Design review of a minibinder against KLLA0E24663p

A phenylalanine on a helix marks one side of the binding site on KLLA0E24663p, a protein from Kluyveromyces. The site continues along that helix and across to a strand whose backbone is open to hydrogen bonding. All structures and outcomes here are computed rather than measured, with each mutation's effect inferred from the predicted interface.

Target sequence: MGNTKDLNQLRRKLPTVKTFSHDKIKTTIYVKSSSPYISVVKRTNRFLSNLHRRKSEYITLLGMGKAVFKTLSVAAHFNTMGDYKVDILTKTLDVLDEVFADDGKDEDGNEVSTEDRETELTKRTLSGVEVRISPV

Starting binder, 78 residues: SFQIEHMEKMLKPLLRGYKDIKERLEELEEAAEEDPDLAEDVAEVRQEAENMKNTIDLFRSQLDRRKAAAAEEEEEDN

Predicted structure:
Amino acid sequence: MGNTKDLNQLRRKLPTVKTFSHDKIKTTIYVKSSSPYISVVKRTNRFLSNLHRRKSEYITLLGMGKAVFKTLSVAAHFNTMGDYKVDILTKTLDVLDEVFADDGKDEDGNEVSTEDRETELTKRTLSGVEVRISPV
Amino acid sequence: SFQIEHMEKMLKPLLRGYKDIKERLEELEEAAEEDPDLAEDVAEVRQEAENMKNTIDLFRSQLDRRKAAAAEEEEEDN
């Protein structure tokens, strides 16, 4: 049972660094949870229209965590059109969170400022999808 | 395999989300019987439910395809 107090343990999520080859950067769309659905569809169309220039067989949408459903929804759009082959792979990624390691109170029961709280690093697994789209 | 197990785990929250939207749609459709100003809201939620259904159908079809491939590969090894 995760209680509501566990949601207040997170101080910040640490960034992960990914590197891609130059060619994969031109054929891969990272779908952010904040990205509008229609913007992702338009960008996917643009990448698909440029496949011949990049000499790639498919384009890739990558969606992690909160972006998974949006990524799959875009995939479903192109799959329903009938002009594209869509393939879905699942991915996992380990991420580090800096979490508070204290209860946030001093010896007198007063709230401790965020700057004075103790922290530690924890690891969690983030699920995601990799969608590959190509002409049929 | 890992892909099949992972896809099955990811399917559960998708199905829960679809169930939640279907419930919202039913409630909104009942309200719209007495309030025609809700007709556009009903149409929007209905479209969202349809999109979610199509998304889940795609995900299931991919999962079923991988299960079928795994079963065929096992049969060939025998």

On the binder's first helix, Gln3, His6 and Met10 gather around target Thr90, while Leu14 meets that phenylalanine, Phe69. On its second, Met52, Thr55, Leu58 and Phe59 cover the target helix, and Gln62, Arg65 and Arg66 engage the strand from Val86 to Ile88. Each round mutates the working design, the best binder so far.

In round 1, Q3E/H6S/M52W/T55W is expected to weaken the complex greatly. Binder Met52 and Thr55 lie against target Phe69, where tryptophans may be too bulky, and the other mutations replace hydrogen-bond partners of target Thr90. The variant has no reliable placement, so the cause is uncertain.

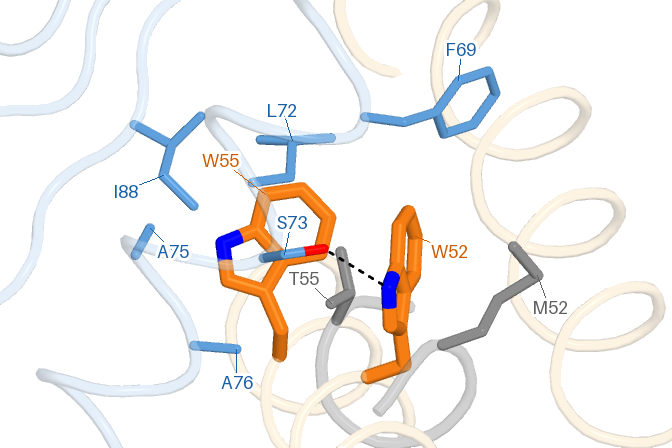
T55W and M52W near target Phe69, Leu72 and Ser73, with old side chains gray, new ones orange and target residues blue. Dashes in these pictures mark polar contacts in a single prediction; the description keeps to bonds found in a majority of the models.

In round 2, F2L/N54E/T55I/L58Q is predicted to make the design bind far worse. Binder Phe2 and Asn54 only graze the target, but Leu58 nestles among its Ala75, Ala76, Asn79 and Ile88. A polar glutamine in that mostly nonpolar spot may be why no clear binding mode emerges.

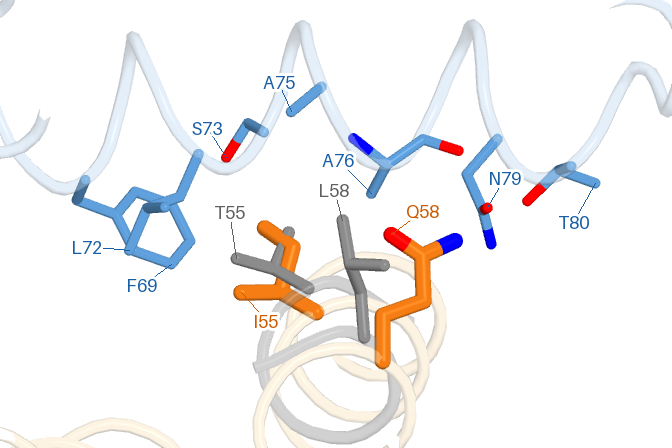
T55I and L58Q, overlaid on the earlier pose, near target Leu72, Ala75 and Ala76.

With round 3's Q62L/R65K, predicted binding is severely compromised. Binder Gln62 hydrogen-bonds to the backbone of target Val86 and Ile88, which a leucine side chain cannot do. Lysine keeps the charge that pairs with target Asp87, so Q62L is the likelier cause, though the model is too unsure to confirm it.

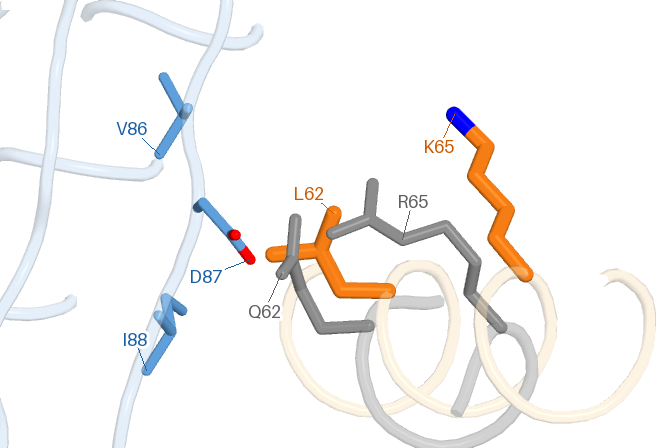
Q62L and R65K beside target Val86, Asp87 and Ile88.

Round 4 brings Q3K/M7L/N54Y/L58K, and the expected complex is much weaker. Binder Met7 and Asn54 are peripheral in the starting design. The lysines, however, replace the amide bonded to target Thr90 and the leucine resting on target Ala75 and Ala76. Burying a charge could be costly, but no dependable structure results.

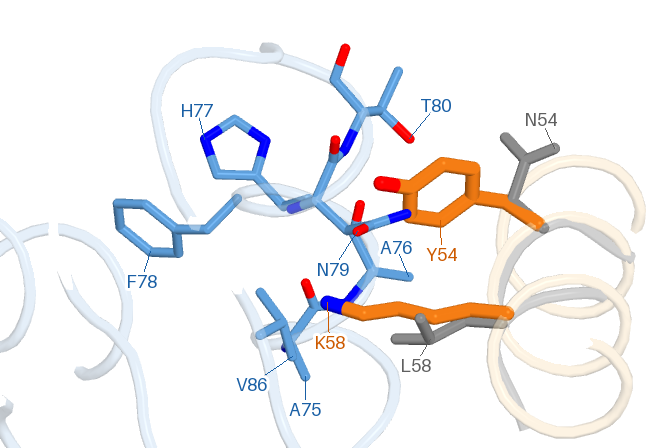
L58K and N54Y, overlaid on the earlier pose, near target Ala76, Asn79 and Thr80.

In round 5, Q3R/F59Y makes the design bind far worse in the prediction, with no settled orientation. Binder Phe59 sits on target Leu72 and Ile88, nonpolar neighbors that may accommodate a hydroxyl poorly. Losing the hydrogen bonds from binder Gln3 to target Thr90 could matter just as much.

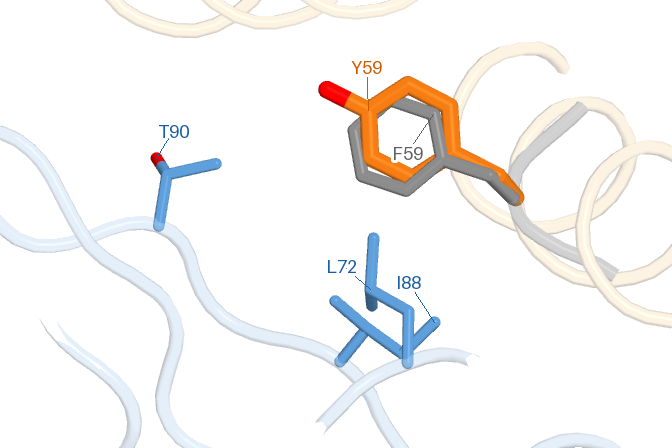
F59Y among target Leu72, Ile88 and Thr90.

With L14N/R66N in round 6, binding would be expected to suffer. Binder Asn14 only brushes target Phe69, which the leucine covered. Asn66, apparently too short, loses both the salt bridge to target Asp87 and the hydrogen bond to the Ile88 backbone. Binder Thr55 and Gln62 also shed contacts, and new ones with target Thr80 and Val86 do not compensate.

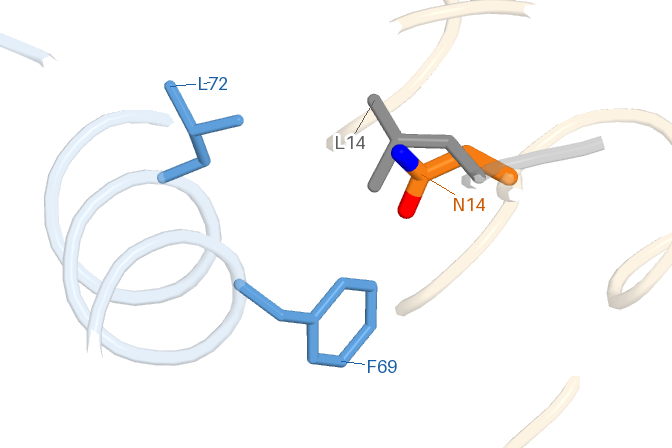
L14N beside target Phe69 and Leu72.

In round 7, L58I/R65L is expected to weaken the complex sharply. Leucine at binder position 65 cannot form the salt bridge to target Asp87, and isoleucine at 58 branches closer to the backbone, which may spoil the fit against target Ala75 and Ala76. The variant cannot be placed with confidence.

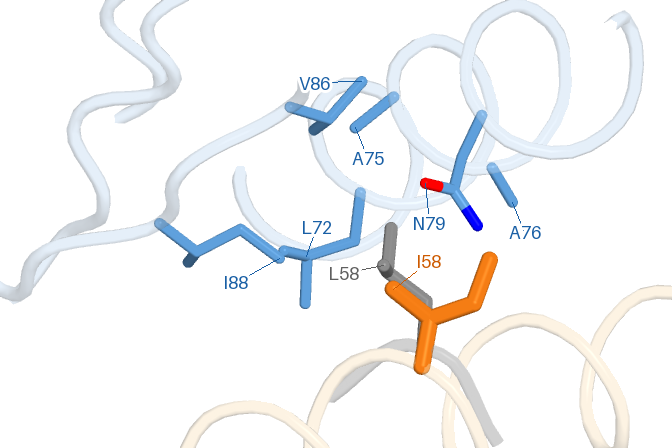
L58I among target Ala75, Ala76, Asn79 and Ile88.

Round 8's Q62E/R66Y is predicted to make the design bind much worse. Glutamate cannot donate a hydrogen bond to the target strand as glutamine does, and it brings negative charge near target Asp87 just as the arginine's positive charge goes. Repulsion is plausible, although the new geometry is unresolved.

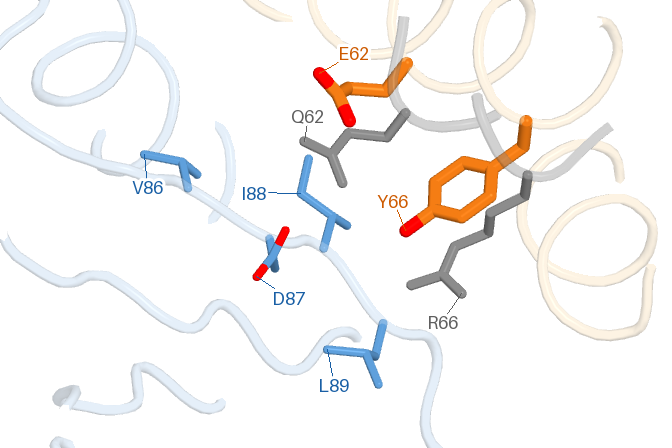
Q62E and R66Y along target Val86 to Leu89.

With H6R/T55A/Q62N/R66K in round 9, predicted binding improves, and this becomes the working design. Binder Asn62 keeps the backbone hydrogen bonds to target Val86 and Ile88 and adds contact with Asp87, while Lys66 preserves the arginine's salt bridge and backbone bond. Binder Ala55 touches only target Leu72, and Arg6 rests on target Thr90 without the histidine's hydrogen bonds. Elsewhere, binder Met7, Ile56 and Leu58 gain contact with target Ile88, Phe69 and Val86, respectively. Smaller side chains may let the second helix settle closer, but no single mutation can take the credit.

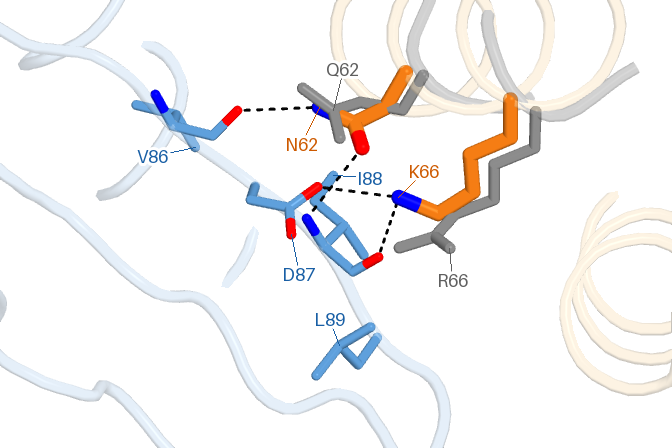
Q62N and R66K along target Val86 to Leu89.

In round 10, M10Q/L14F/L58I/K66H is expected to weaken the complex greatly. It puts a polar group where binder Met10 meets target Val68 and Val129, reshapes both leucine contacts, and offers target Asp87 a mostly neutral histidine. Any of these could explain the lack of a credible docked structure.

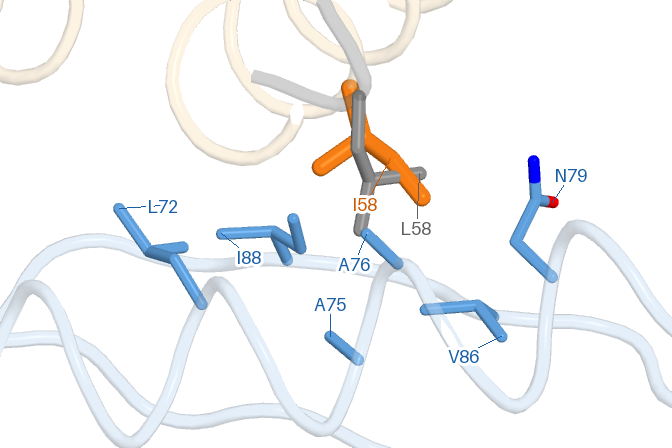
L58I near target Ala75, Ala76, Val86 and Ile88.

In round 11, M52L/A55N/L58T/F59I makes modelled binding far worse. Binder Leu58 and Phe59 together span the gap from the target helix to Ile88. Threonine and isoleucine are smaller than the residues they replace and may leave it underfilled, though their positions are uncertain.

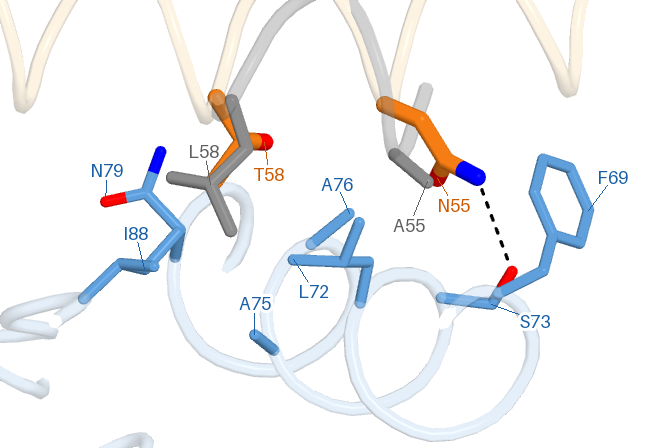
L58T and A55N near target Leu72, Ser73, Ala76 and Ile88.

With round 12's A55Q/F59L, binding is predicted to be compromised. Binder Gln55 keeps contact with target Leu72 and adds a hydrogen bond to Ser73, and binder Arg65 gains a salt bridge to target Asp87. But Leu59 leaves target Leu72 and scarcely reaches Ile88, while binder Met10 and Leu14 lose some packing. The added polar contacts apparently cannot repay the lost nonpolar ones.

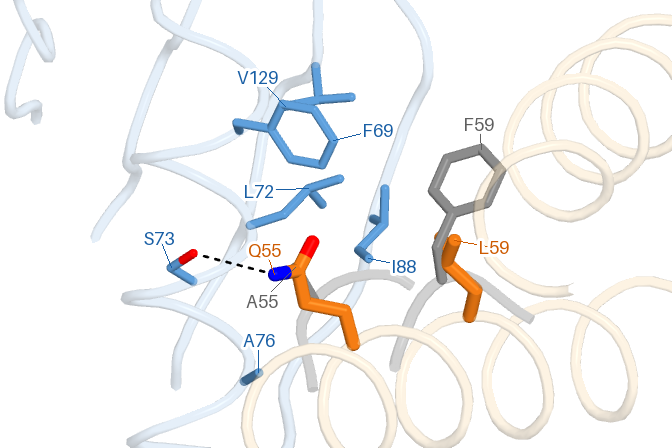
A55Q and F59L near target Leu72, Ser73 and Ile88.

In round 13, R6L/L14K/L58N/R65Q is expected to leave a much weaker complex, with no well-defined arrangement. Binder Leu14 covers target Phe69 and Leu72, and Leu58 reaches target Val86 and Ile88. Charged or polar replacements probably suit neither patch.

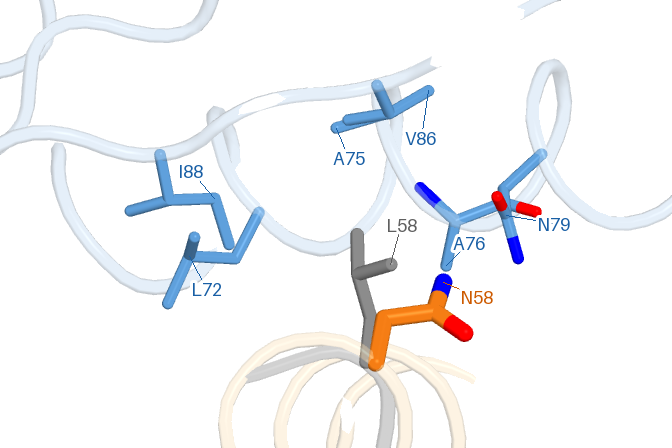
L58N, overlaid on the earlier pose, near target Ala75, Val86 and Ile88.

Round 14's L14V/I56R/L58A/N62Q is predicted to make the design bind far worse. Glutamine at binder position 62 bonds to the strand in the starting design, so suspicion falls more on shrinking the leucines and placing a charge where Ile56 meets target Phe69. The model offers no trustworthy contacts to decide among them.

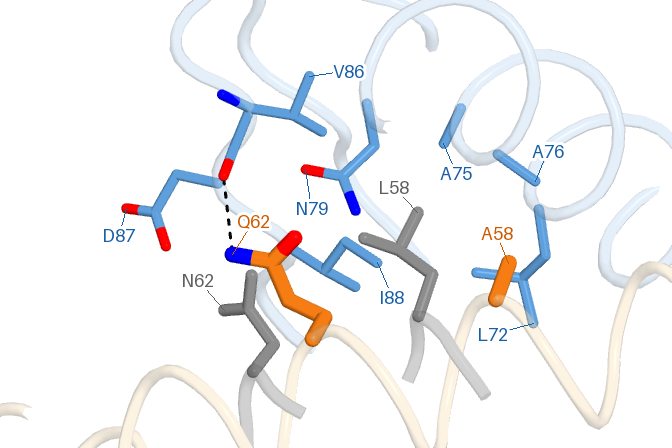
L58A and N62Q near target Ala76, Val86 and Ile88.

With L14M/Y18R/L58I/K66I in round 15, computed binding falls steeply and the binder's placement becomes doubtful. Binder Tyr18 only skims target Phe69, and positions 14 and 58 stay nonpolar but change shape. Isoleucine at 66 can supply neither the charge for target Asp87 nor the hydrogen bond to Ile88, which may contribute.

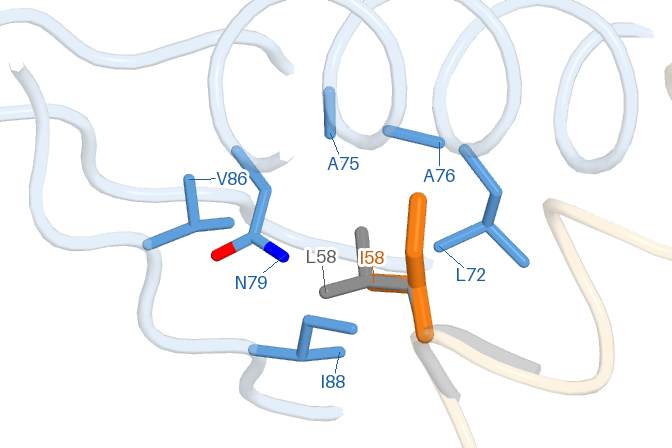
L58I, overlaid on the earlier pose, near target Ala75, Asn79 and Ile88.

In round 16, R6K/L14E/A55H/L58N is expected to weaken the complex severely. Glutamate and asparagine replace leucines on nonpolar target surface, and histidine may crowd target Leu72 where alanine fits. With no convincing structure, these remain chemical inferences.

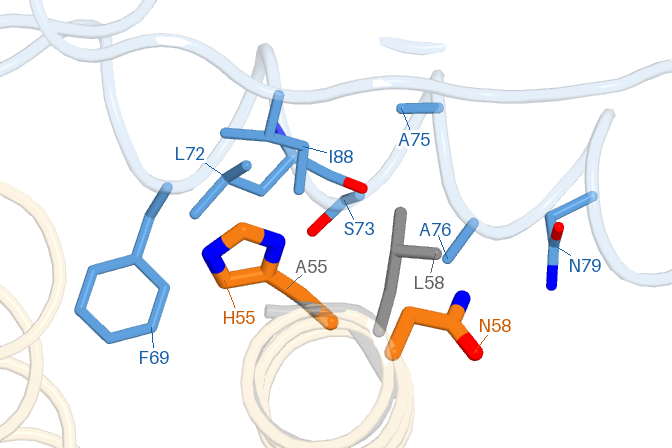
A55H and L58N, overlaid on the earlier pose, near target Leu72, Ser73 and Ala76.

In round 17, K12L/M52R is predicted to make the design bind better, and both mutations join the working design. Binder Arg52 lies against target Phe69 as methionine did, and an arginine can pair favorably with an aromatic ring. Position 12 makes no lasting target contact before or after, though leucine might steady the helix. Binder Arg6 gains a hydrogen bond to target Thr90. The contacts do not reveal which mutation is responsible.

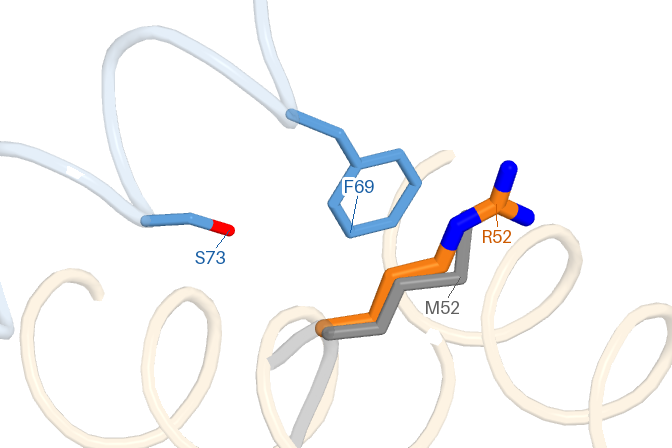
M52R beside target Phe69 and Ser73.

With Q3L/M7V/L14V/K66I in round 18, binding would be expected to suffer badly. The binder gives up side chains that hydrogen-bond to target Thr90 and Ile88, while the valines may be too short to reach target Ile88 and Phe69. No firm binding mode remains.

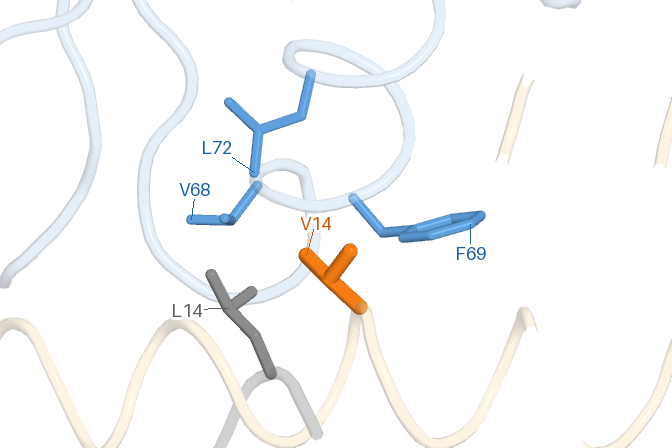
L14V near target Val68, Phe69 and Leu72.

In round 19, R6K/M7E/F59Y/K66Q is expected to weaken the complex greatly. Binder Glu7 and Tyr59 form new hydrogen bonds to target Thr90, but Gln3 loses its bond to that side chain and Lys6 hardly reaches it. Glu7 also gives up the methionine's contact with target Ile88, and Gln66 keeps the backbone bond without the salt bridge to target Asp87. The new bonds seem merely to displace old ones, while packing and charge pairing are lost.

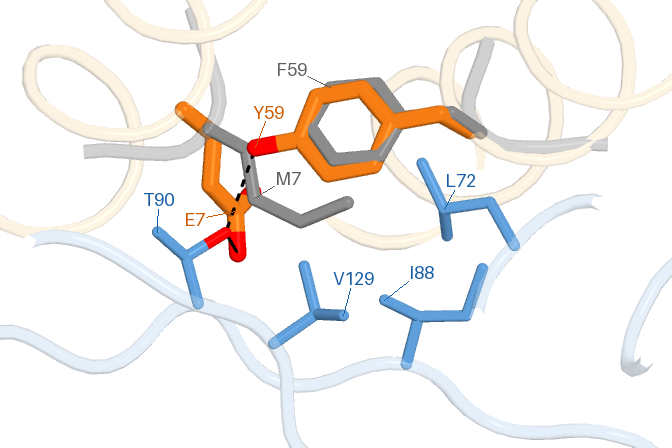
F59Y and M7E near target Leu72, Ile88 and Thr90.

The best design overall comes from round 17. It carries H6R/K12L/M52R/T55A/Q62N/R66K and is predicted to bind far better than the start, with a confidently modelled interface.

Final binder: SFQIERMEKMLLPLLRGYKDIKERLEELEEAAEEDPDLAEDVAEVRQEAENRKNAIDLFRSNLDRKKAAAAEEEEEDN

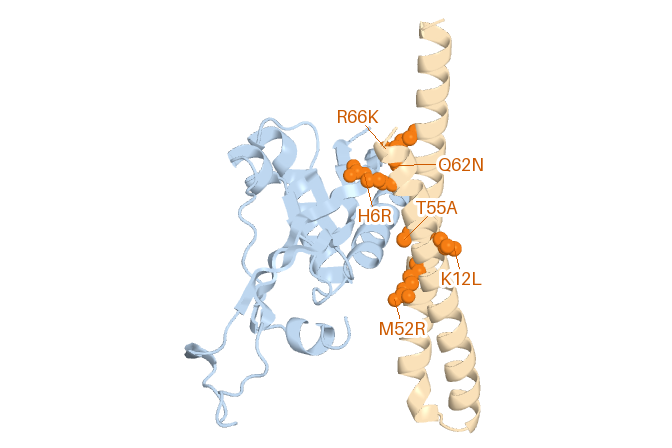
The final complex, with the target pale blue, the binder pale orange and side chains that differ from the start as orange spheres.

The predictions favor a nonpolar center over target Phe69, Leu72 and Ile88, supplied by binder Leu14, Ile56, Leu58 and Phe59, with Met7 and Met10 alongside. Every variant that replaces Leu14, Leu58 or Phe59 fares worse, even with a similar residue, although other mutations always accompany the change. Against the target helix, the favored combination has a small alanine at binder position 55 and an arginine at 52.

Along the target strand, the predictions favor an amide at binder position 62 for the Val86 and Ile88 backbone, a long positive side chain at 66 for Asp87, and Gln3 and Arg6 at Thr90, with Arg65 retained near Val86. They argue against polar or smaller residues in the nonpolar center, bulk at position 55, removing positive charge near target Asp87, and adding hydrogen bonds at the expense of packing.